# Reshaping a helical minibinder against a DUF4783 domain

The binder covered a surface built mostly from the β-strands of a DUF4783 domain-containing protein from Bacteroidota. This surface combined aromatic and aliphatic side chains with acidic, basic and polar ones.

Target sequence: MKSACGYKEMYYFCFEKNKIIMLYKIKNRTSILGILFTLIYLALGNGETIAQNESQNTIMEITNAFKGSDEKKLALLFNSTIDLELPGTDGSYSKTQSEVIMRDFFNKYKLNSFVLNHDGSSNDGSKYMIGTYKTEGIELRIYILLKMKDKKLLIHQIQIEEG

Starting binder, 69 residues: DVIILFEAFLRLRRRVARLKRELAALEARGGAAGNSERAREIREQIRDLEPIAEPMYEEILRSASRQSQ

Co-folded model of the target and the binder:
């Protein structure tokens, strides 16, 4: 069904664009699909948003806080209540308690490296982050849930498990 | 890497299932337990986590499709 270009067919349009050089010389349904995809792609590129920029800034701040083992920088981004599930800890904690818990985590699990593997969004403005926290003897997977509150992304949950 | 994302998806589903089981136990007791602060917290956590599963799954499908090309 070529005429019903849904989201799941957007991936297919990208690969048809490899024939762009023939755009103005081909007058078939493939050229039309390539032109439509190119127009959509250009519109998306021109439609860069401030909200996407601020989301990237918050994700980068969290990433840098983990890379620096900096619980104080993390705490600046905490919601008033944080759900924490870590080895030996599972519950809902205040911002202040969560800062102490993360300090103890960074002290117990000395960082070798932190890599952000994935981040993504939900329709309601929530975002998730998946990172890998490597220590000398163990690799941990970090899951972070961010929710928009008063136009600011805040950490609502951190889950840490062995990878 | 799509394997890491798939792992995260499965763990998210496990966490939601665990929360739903705990909530069901609280609701089965009825009365104050079903309306407790803990039950309210669990409902909120499920509400926050459950919508993340679909975007995560869609990203897995997109990543898998790119690799099979």
């Amino acid at each position: 069904m070529k005429s019903a270009c849904g989201y799941k067919e957007m991936y297919y349009f990208c690969f048809e664009k490899n024939k762009i050089i023939m755009l103005y010389k081909i007058k078939n349904r493939t050229s039309i699909l390539g032109i439509l995809f190119t127009l959509i792609y250009l519109a998306l590129g021109n439609g860069e948003t401030i909200a996407q920029n601020e989301s990237q800034n918050t994700i980068m701040e969290i990433t840098n806080a983990f890379k620096g083992s900096d619980e104080k920088k993390l705490a600046l981004l905490f919601n008033s209540t944080i759900d924490l599930e870590l080895p030996g800890t599972d519950g809902s904690y205040s911002k202040t308690q969560s800062e102490v818990i993360m300090r103890d985590f960074f002290n117990k699990y000395k960082l070798n490296s932190f890599v952000l593997n994935h981040d993504g969004s939900s329709n309601d403005g929530s975002k998730y982050m998946i990172g890998t926290y490597k220590t000398e003897g163990i690799e941990l997977r970090i899951y972070i849930l961010l929710k928009m509150k008063d136009k600011k992304l805040l950490i609502h949950q951190i889950q840490i498990e062995e990878g | 890497d799509v394997i890491i994302l798939f792992e995260a998806f499965l763990r998210l589903r496990r966490r939601v299932a665990r929360l739903k089981r705990e909530l069901a136990a609280l609701e089965a007791r009825g009365g104050a337990a079903g309306n407790s602060e803990r039950a309210r917290e669990i409902r909120e956590q499920i509400r926050d986590l459950e919508p993340i599963a679909e975007p995560m799954y869609e990203e897995i499908l997109r990543s898998a499709s790119r690799q099979s090309q």

The binder laid two helices across the strands, reaching the target's Ile130 and Tyr143 with the first and its Tyr128 and Leu145 with the second. Each candidate was made from the best design so far and compared with it. All structures and binding effects described here were computed, and none was measured.

## Arg62→Ala

The binder's Arg62, in the second helix, had no lasting contact with the target. With alanine there, predicted binding was unchanged. Ala62 also stayed clear of the target, so the long, charged side chain was probably contributing little. The starting design was kept.

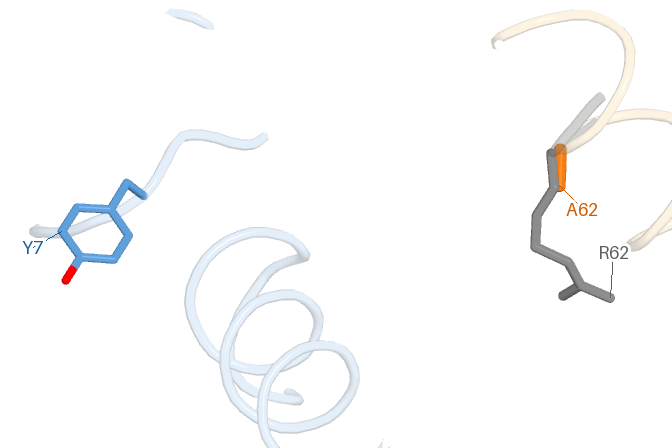
Arg62→Ala with the target's Tyr7; close-ups show the old side chain in gray, the new one in orange and target residues in blue. Dashes in these pictures mark polar contacts in a single prediction; some don't hold up in repeat predictions, and the text doesn't count them.

## Arg11→Leu, Glu41→Arg and Pro51→Asp

In the first helix, Arg11 hydrogen-bonded to the target's Tyr143 and formed a salt bridge with its Glu161. In the second, Glu41 and Pro51 only grazed the target's Ser92 and Ser122, respectively. This candidate came out level in the prediction and was set aside.

Leu11 rested against Tyr143 without the polar bonds. Arg41 gained a salt bridge to the target's Asp83 and a hydrogen bond to Ser92, while Asp51 put a negative charge near the target's Asp124. Gains and losses may have cancelled.

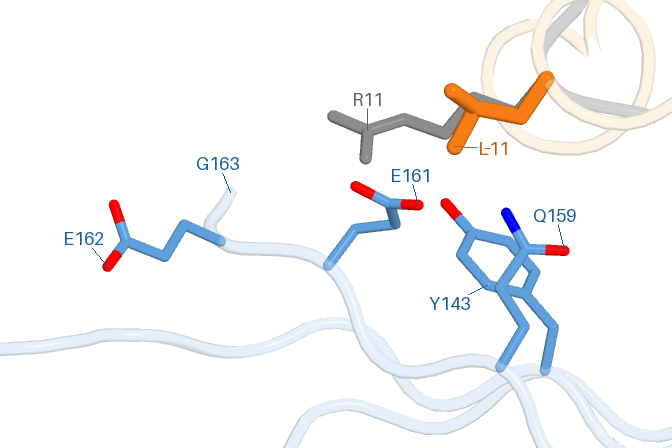
Arg11→Leu with the target's Tyr143, Gln159 and Glu161.

## Ser65→Ile

Ser65 lay late in the binder's second helix, outside the interface. Isoleucine made no difference to predicted binding and was not adopted. It found no stable partner on the target, so its hydrophobic surface probably had nothing to cover.

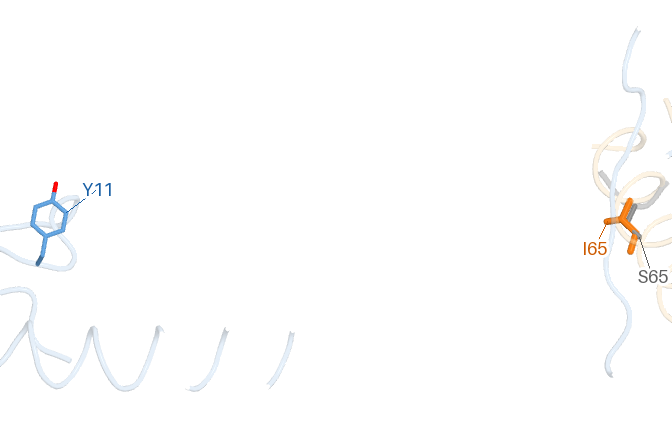
Ser65→Ile with the target's Tyr11.

## Arg11→Asp, Arg15→Asn and Leu19→Lys

Along the first helix, Arg11 engaged the target's Tyr143 and Glu161, Arg15 bonded to its Glu85 and Gln157, and Leu19 had no regular partner. The substitutions together left predicted binding unchanged and were not kept.

Asp11 paired with the target's Arg141, Asn15 hydrogen-bonded to its Gln159, and Lys19 formed salt bridges with Asp83 and Glu85. The lysine may have stood in for Arg15 at this acidic patch.

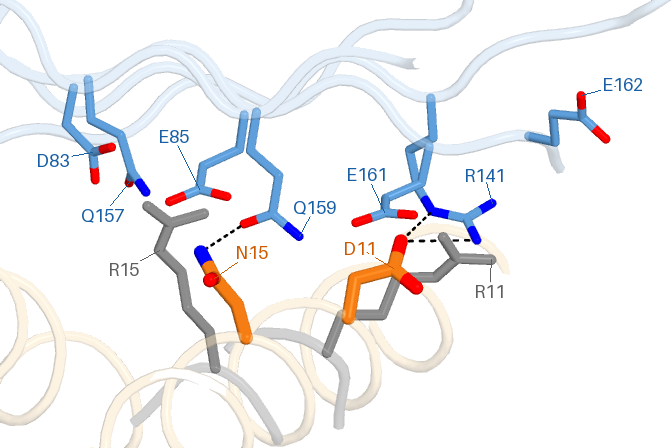
Arg11→Asp and Arg15→Asn with the target's Asp83, Glu85, Arg141, Gln159 and Glu161.

## Ser65→Tyr

The binder's Ser65, which did not engage the target, was next replaced with tyrosine. The candidate ranked neither better nor worse, and serine stayed. Even this larger side chain made no persistent contact, suggesting that the position lay too far from the binding surface to matter.

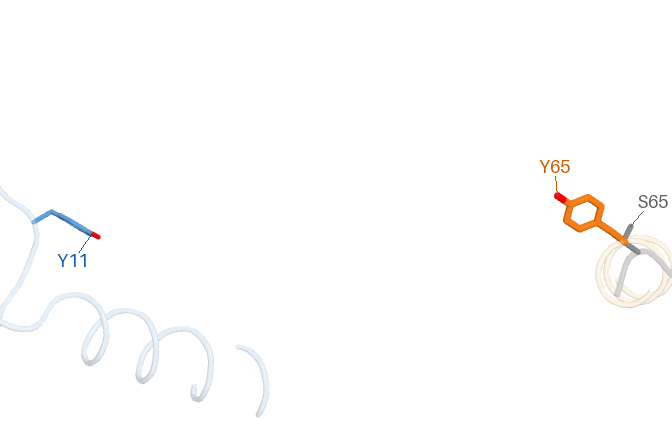
Ser65→Tyr with the target's Tyr11.

## Leu49→Phe

Leu49, in the second helix, lay against the target's Gln157. Phenylalanine was predicted to impair binding and was rejected. The ring touched the target's Leu145 as well as Gln157, but a rigid aromatic group may have fitted the space less comfortably than leucine. Added contact did not guarantee a better fit.

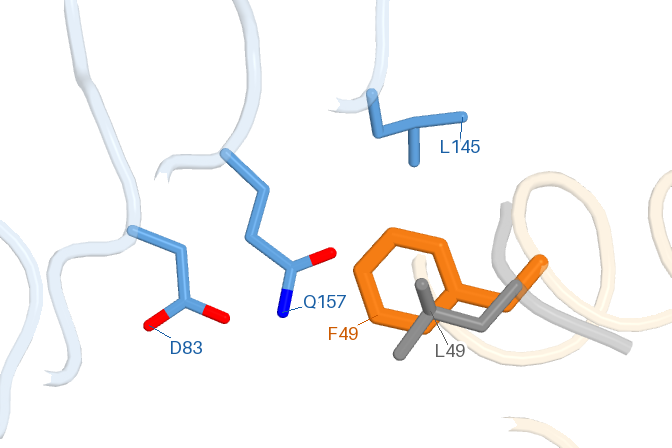
Leu49→Phe with the target's Asp83, Leu145 and Gln157.

## Arg66→Glu

Near the binder's C-terminus, Arg66 made no sustained contact with the target. Reversing its charge left the prediction where it was, so the starting design stood. Glu66 was equally detached, and charge probably counted for little there.

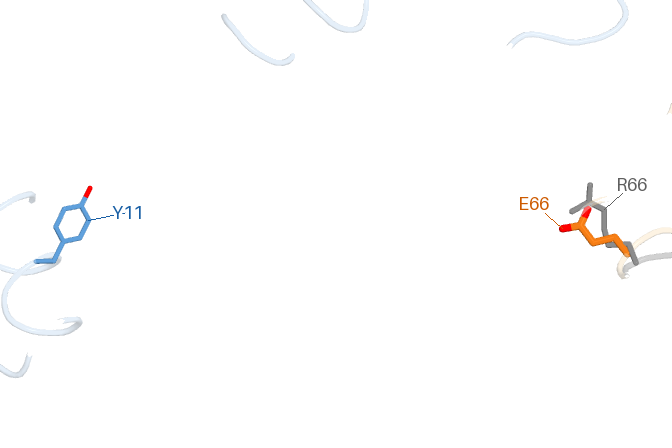
Arg66→Glu with the target's Tyr11.

## Gln45→Tyr

Gln45, in the second helix, leaned on the target's Asp83. The tyrosine candidate came out behind in the prediction and was dropped. Tyr45 kept that contact and added a hydrogen bond to the target's Ser92. The contacts did not explain the loss, although the ring's bulk was a possible cause.

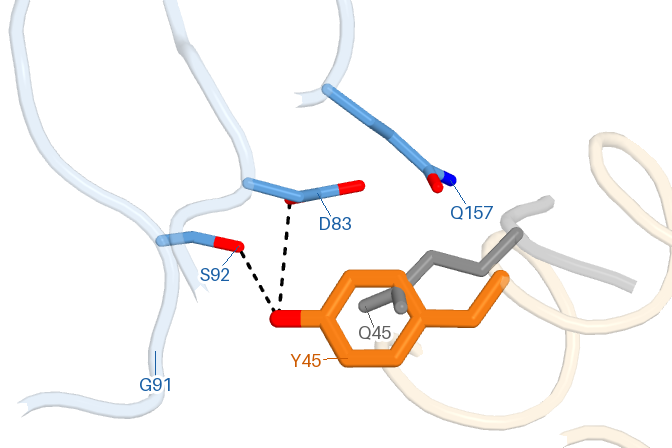
Gln45→Tyr with the target's Asp83, Ser92 and Gln157.

## Glu41→Gln

The binder's Glu41 only brushed the target's Ser92. With glutamine, predicted binding was improved, and this candidate became the best design so far.

Gln41 settled against Ser92. Glutamine has nearly the shape of glutamate without its charge, so it may have eased repulsion from the target's Asp83, which Arg41 had reached earlier. The binder's Glu59 also met the target's His118, but that contact had appeared in several candidates that brought no gain.

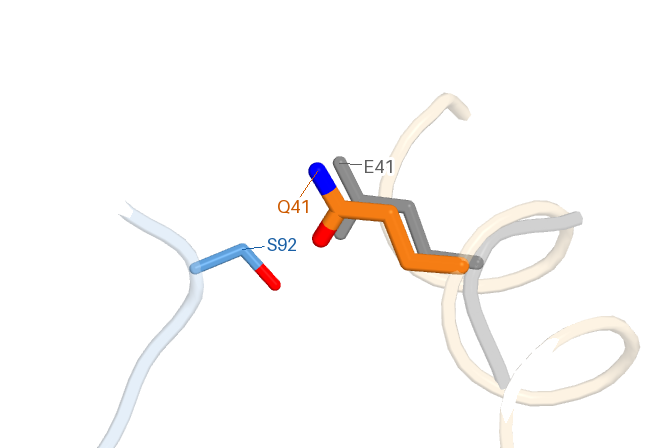
Glu41→Gln with the target's Ser92.

## Arg11→Gly, Gln41→His and Glu59→Pro

Arg11 contacted the target's Tyr143, Glu161 and the backbone of Glu162, while Gln41 met its Ser92 and Glu59 its His118. Predicted binding was sharply reduced, and the candidate was discarded.

The binder could not be placed reliably, so no new contacts could be assigned. Glycine makes a helix more flexible and proline interrupts its backbone hydrogen bonds. Both helices may have been weakened, though no substitution could be blamed individually.

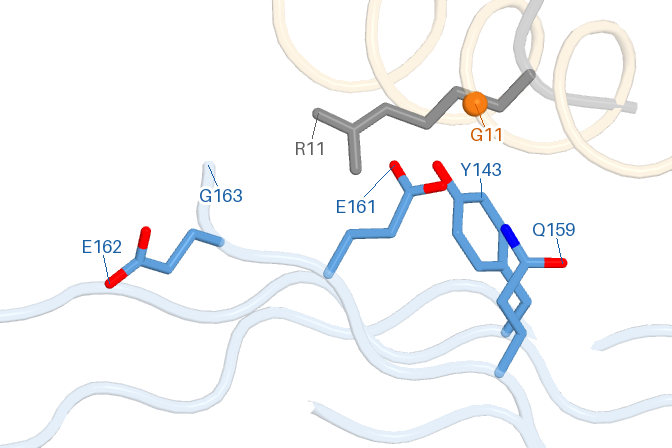
Arg11→Gly with the target's Tyr143, Glu161 and Glu162.

## Leu5→Val, Arg11→Asn and Gln45→Ile

Leu5, early in the first helix, touched the target's His118. Arg11 lay against its Tyr143 and paired with Glu161, and Gln45 rested on Asp83. The combination was predicted to boost binding, and all three substitutions were carried forward.

Val5 retained His118. Asn11 stayed against Tyr143 and hydrogen-bonded to the target's Gln159 and Glu161, while Ile45 kept Asp83 and gained a hydrogen bond to Gln157 through the backbone. More compact side chains may have let the helices seat better, but the credit could not be divided.

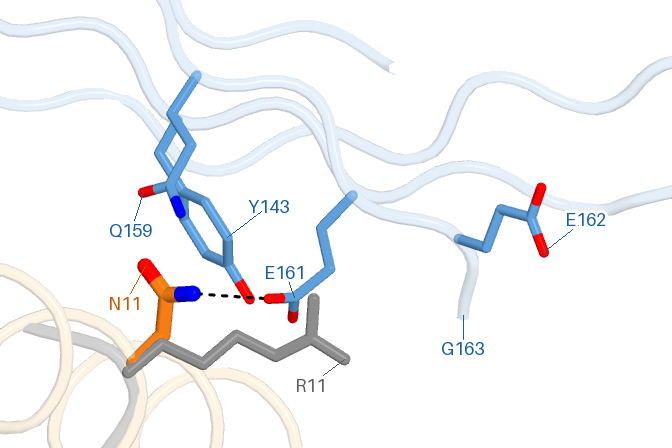
Arg11→Asn with the target's Tyr143, Gln159 and Glu161.

## Val5→Thr, Gln41→Asn and Glu59→Ala

Val5 and Glu59 both touched the target's His118, and Gln41 touched its Ser92. This candidate ranked far worse and was abandoned.

The binder adopted a different pose, with Thr5 against the target's Asp124 and neither Asn41 nor Ala59 holding a partner. Making one side chain polar while shortening the others may have loosened both ends of the interface at once.

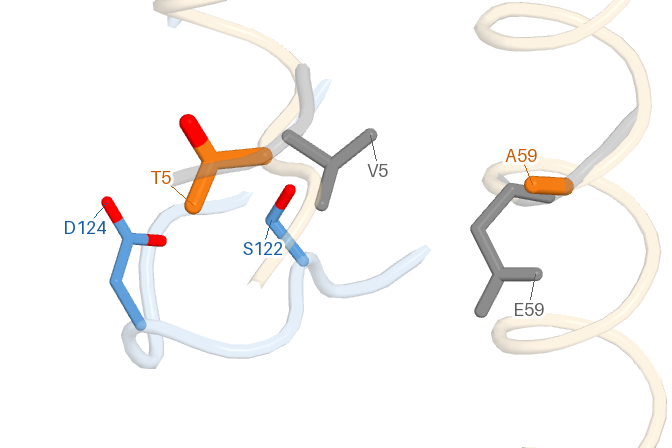
Val5→Thr and Glu59→Ala with the target's Ser122 and Asp124, the old binder laid onto the new pose.

## Ala8→Val

Ala8, in the first helix, sat against the target's Ile130 and Tyr143. Valine was predicted to diminish binding greatly, so alanine was retained.

The binder shifted, and Val8 met the target's Tyr128 and Ile130. Elsewhere, Val5 lost His118 and Arg15 lost its hydrogen bond to Gln157. The site apparently had room for a methyl group, whereas a branched side chain pushed the helix out of place.

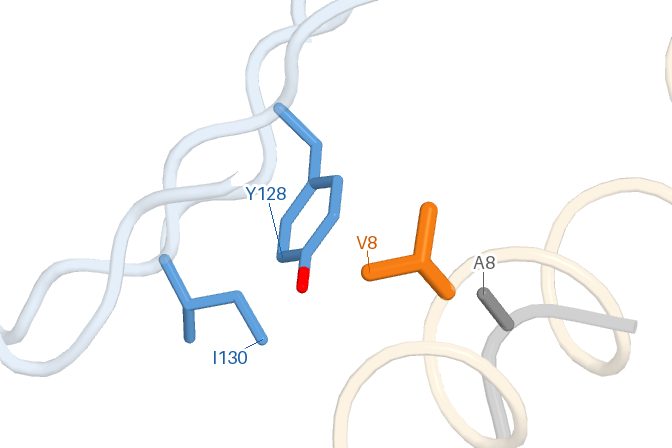
Ala8→Val with the target's Tyr128 and Ile130, the old binder laid onto the new pose.

## Pro51→Ile

Pro51, within the second helix, made only glancing contact with the target's Ser122. Isoleucine came out ahead in the prediction and entered the best design so far.

Ile51 merely skimmed the target's Ser122, Asp124 and Ser126, but the binder's Asp48 now reached Leu145. Removing proline may have made the helix more regular. Aspartate had also removed it without a gain, but had brought a like charge near Asp124 and come with other substitutions.

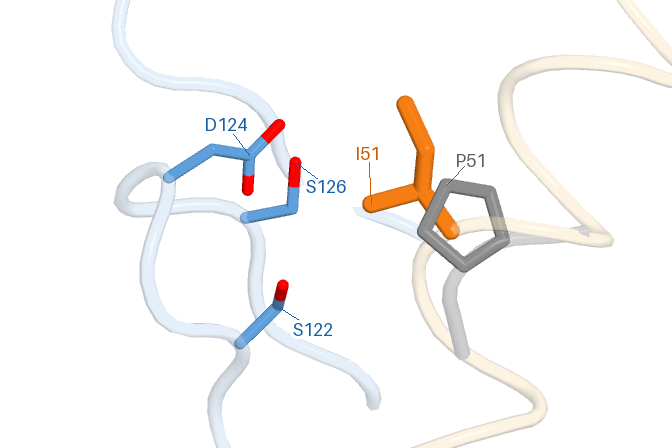
Pro51→Ile with the target's Ser122, Asp124 and Ser126.

## Arg15→Asn, Pro55→Thr and Met56→Ile

Arg15 formed a salt bridge with the target's Glu85 and contacted its Gln157 and Gln159. In the second helix, Pro55 covered the target's Ser121 and Ser122, and Met56 lay on Tyr128. Predicted binding was reduced, and the candidate went no further.

The binder moved elsewhere, placing Thr55 and Ile56 against the target's Leu36 and Leu39 and leaving Asn15 unpartnered. Losing the salt bridge may have mattered here because, unlike the earlier Asn15 candidate, this one lacked Lys19.

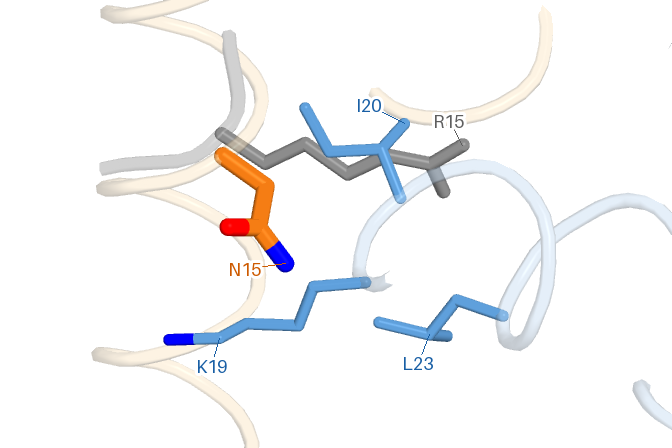
Arg15→Asn with the target's Lys19, Ile20 and Leu23, the old binder laid onto the new pose.

## Ile52→Thr

Ile52, in the second helix, nestled against the target's Tyr128 and Leu145. The threonine candidate ranked worse and was not retained. Thr52 touched the same residues, but the backbone hydrogen bond between the binder's Ile45 and Gln157 disappeared. A smaller, hydroxyl-bearing side chain probably suited this hydrophobic patch less well.

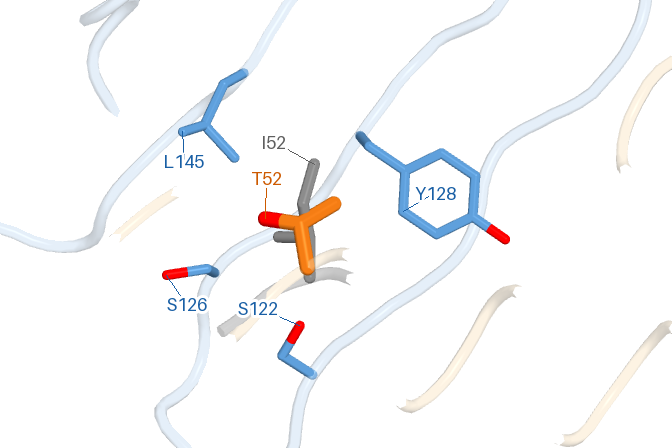
Ile52→Thr with the target's Tyr128 and Leu145.

## Leu12→Ile, Pro55→Thr and Met56→Ile

Leu12, in the first helix, had no consistent target contact, while Pro55 met the target's Ser121 and Ser122 and Met56 its Tyr128. Predicted binding was unchanged, and these substitutions were left out.

Ile12 grazed the target's Gln159, Thr55 touched Ser122, and Ile56 kept Tyr128. Tolerance of Thr55 and Ile56 here pointed toward Arg15→Asn as the cause of the earlier relocation, although Ile12 made the comparison imperfect.

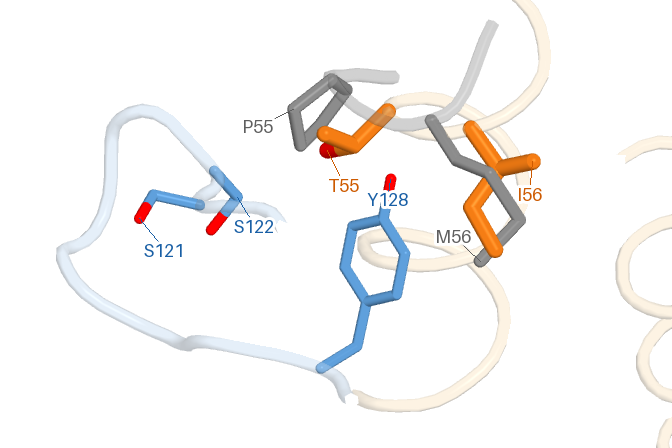
Pro55→Thr and Met56→Ile with the target's Ser121, Ser122 and Tyr128.

## What the predictions favor on this surface

The best design overall carried Leu5→Val, Arg11→Asn, Glu41→Gln, Gln45→Ile and Pro51→Ile. It ranked far better than the start in predicted binding, and its interface was modelled with confidence.

Final binder: DVIIVFEAFLNLRRRVARLKRELAALEARGGAAGNSERARQIREIIRDLEIIAEPMYEEILRSASRQSQ

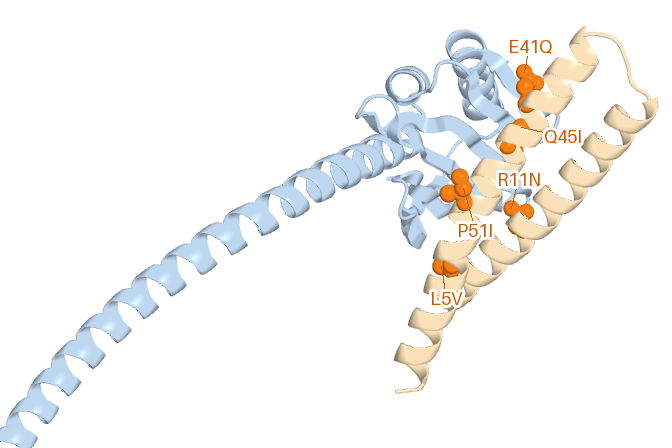
The final complex, with the target in pale blue, the binder in pale orange and side chains that differ from the start as orange spheres.

At the center of the interface, the predictions favored closely fitted nonpolar side chains on the binder: a small Ala8 against the target's Ile130 and Tyr143, Ile52 against Tyr128 and Leu145, and Leu49 against Gln157. Around them, they favored a neutral Gln41 beside Ser92, isoleucine over proline at position 51 and, as a group, Val5, Asn11 and Ile45.

Positive charge facing the target's Glu85, supplied by Arg15 and Arg18, appeared worth preserving. The binder's Glu7 and Asp48 likewise complemented the target's Arg141 and Lys147, whereas positions 62, 65 and 66 offered little.

The predictions disfavored branching at position 8, aromatic rings at 45 and 49, and a small polar residue at 52. With less certainty, they also argued against putting glycine or proline into the helices and against trimming several edge contacts together.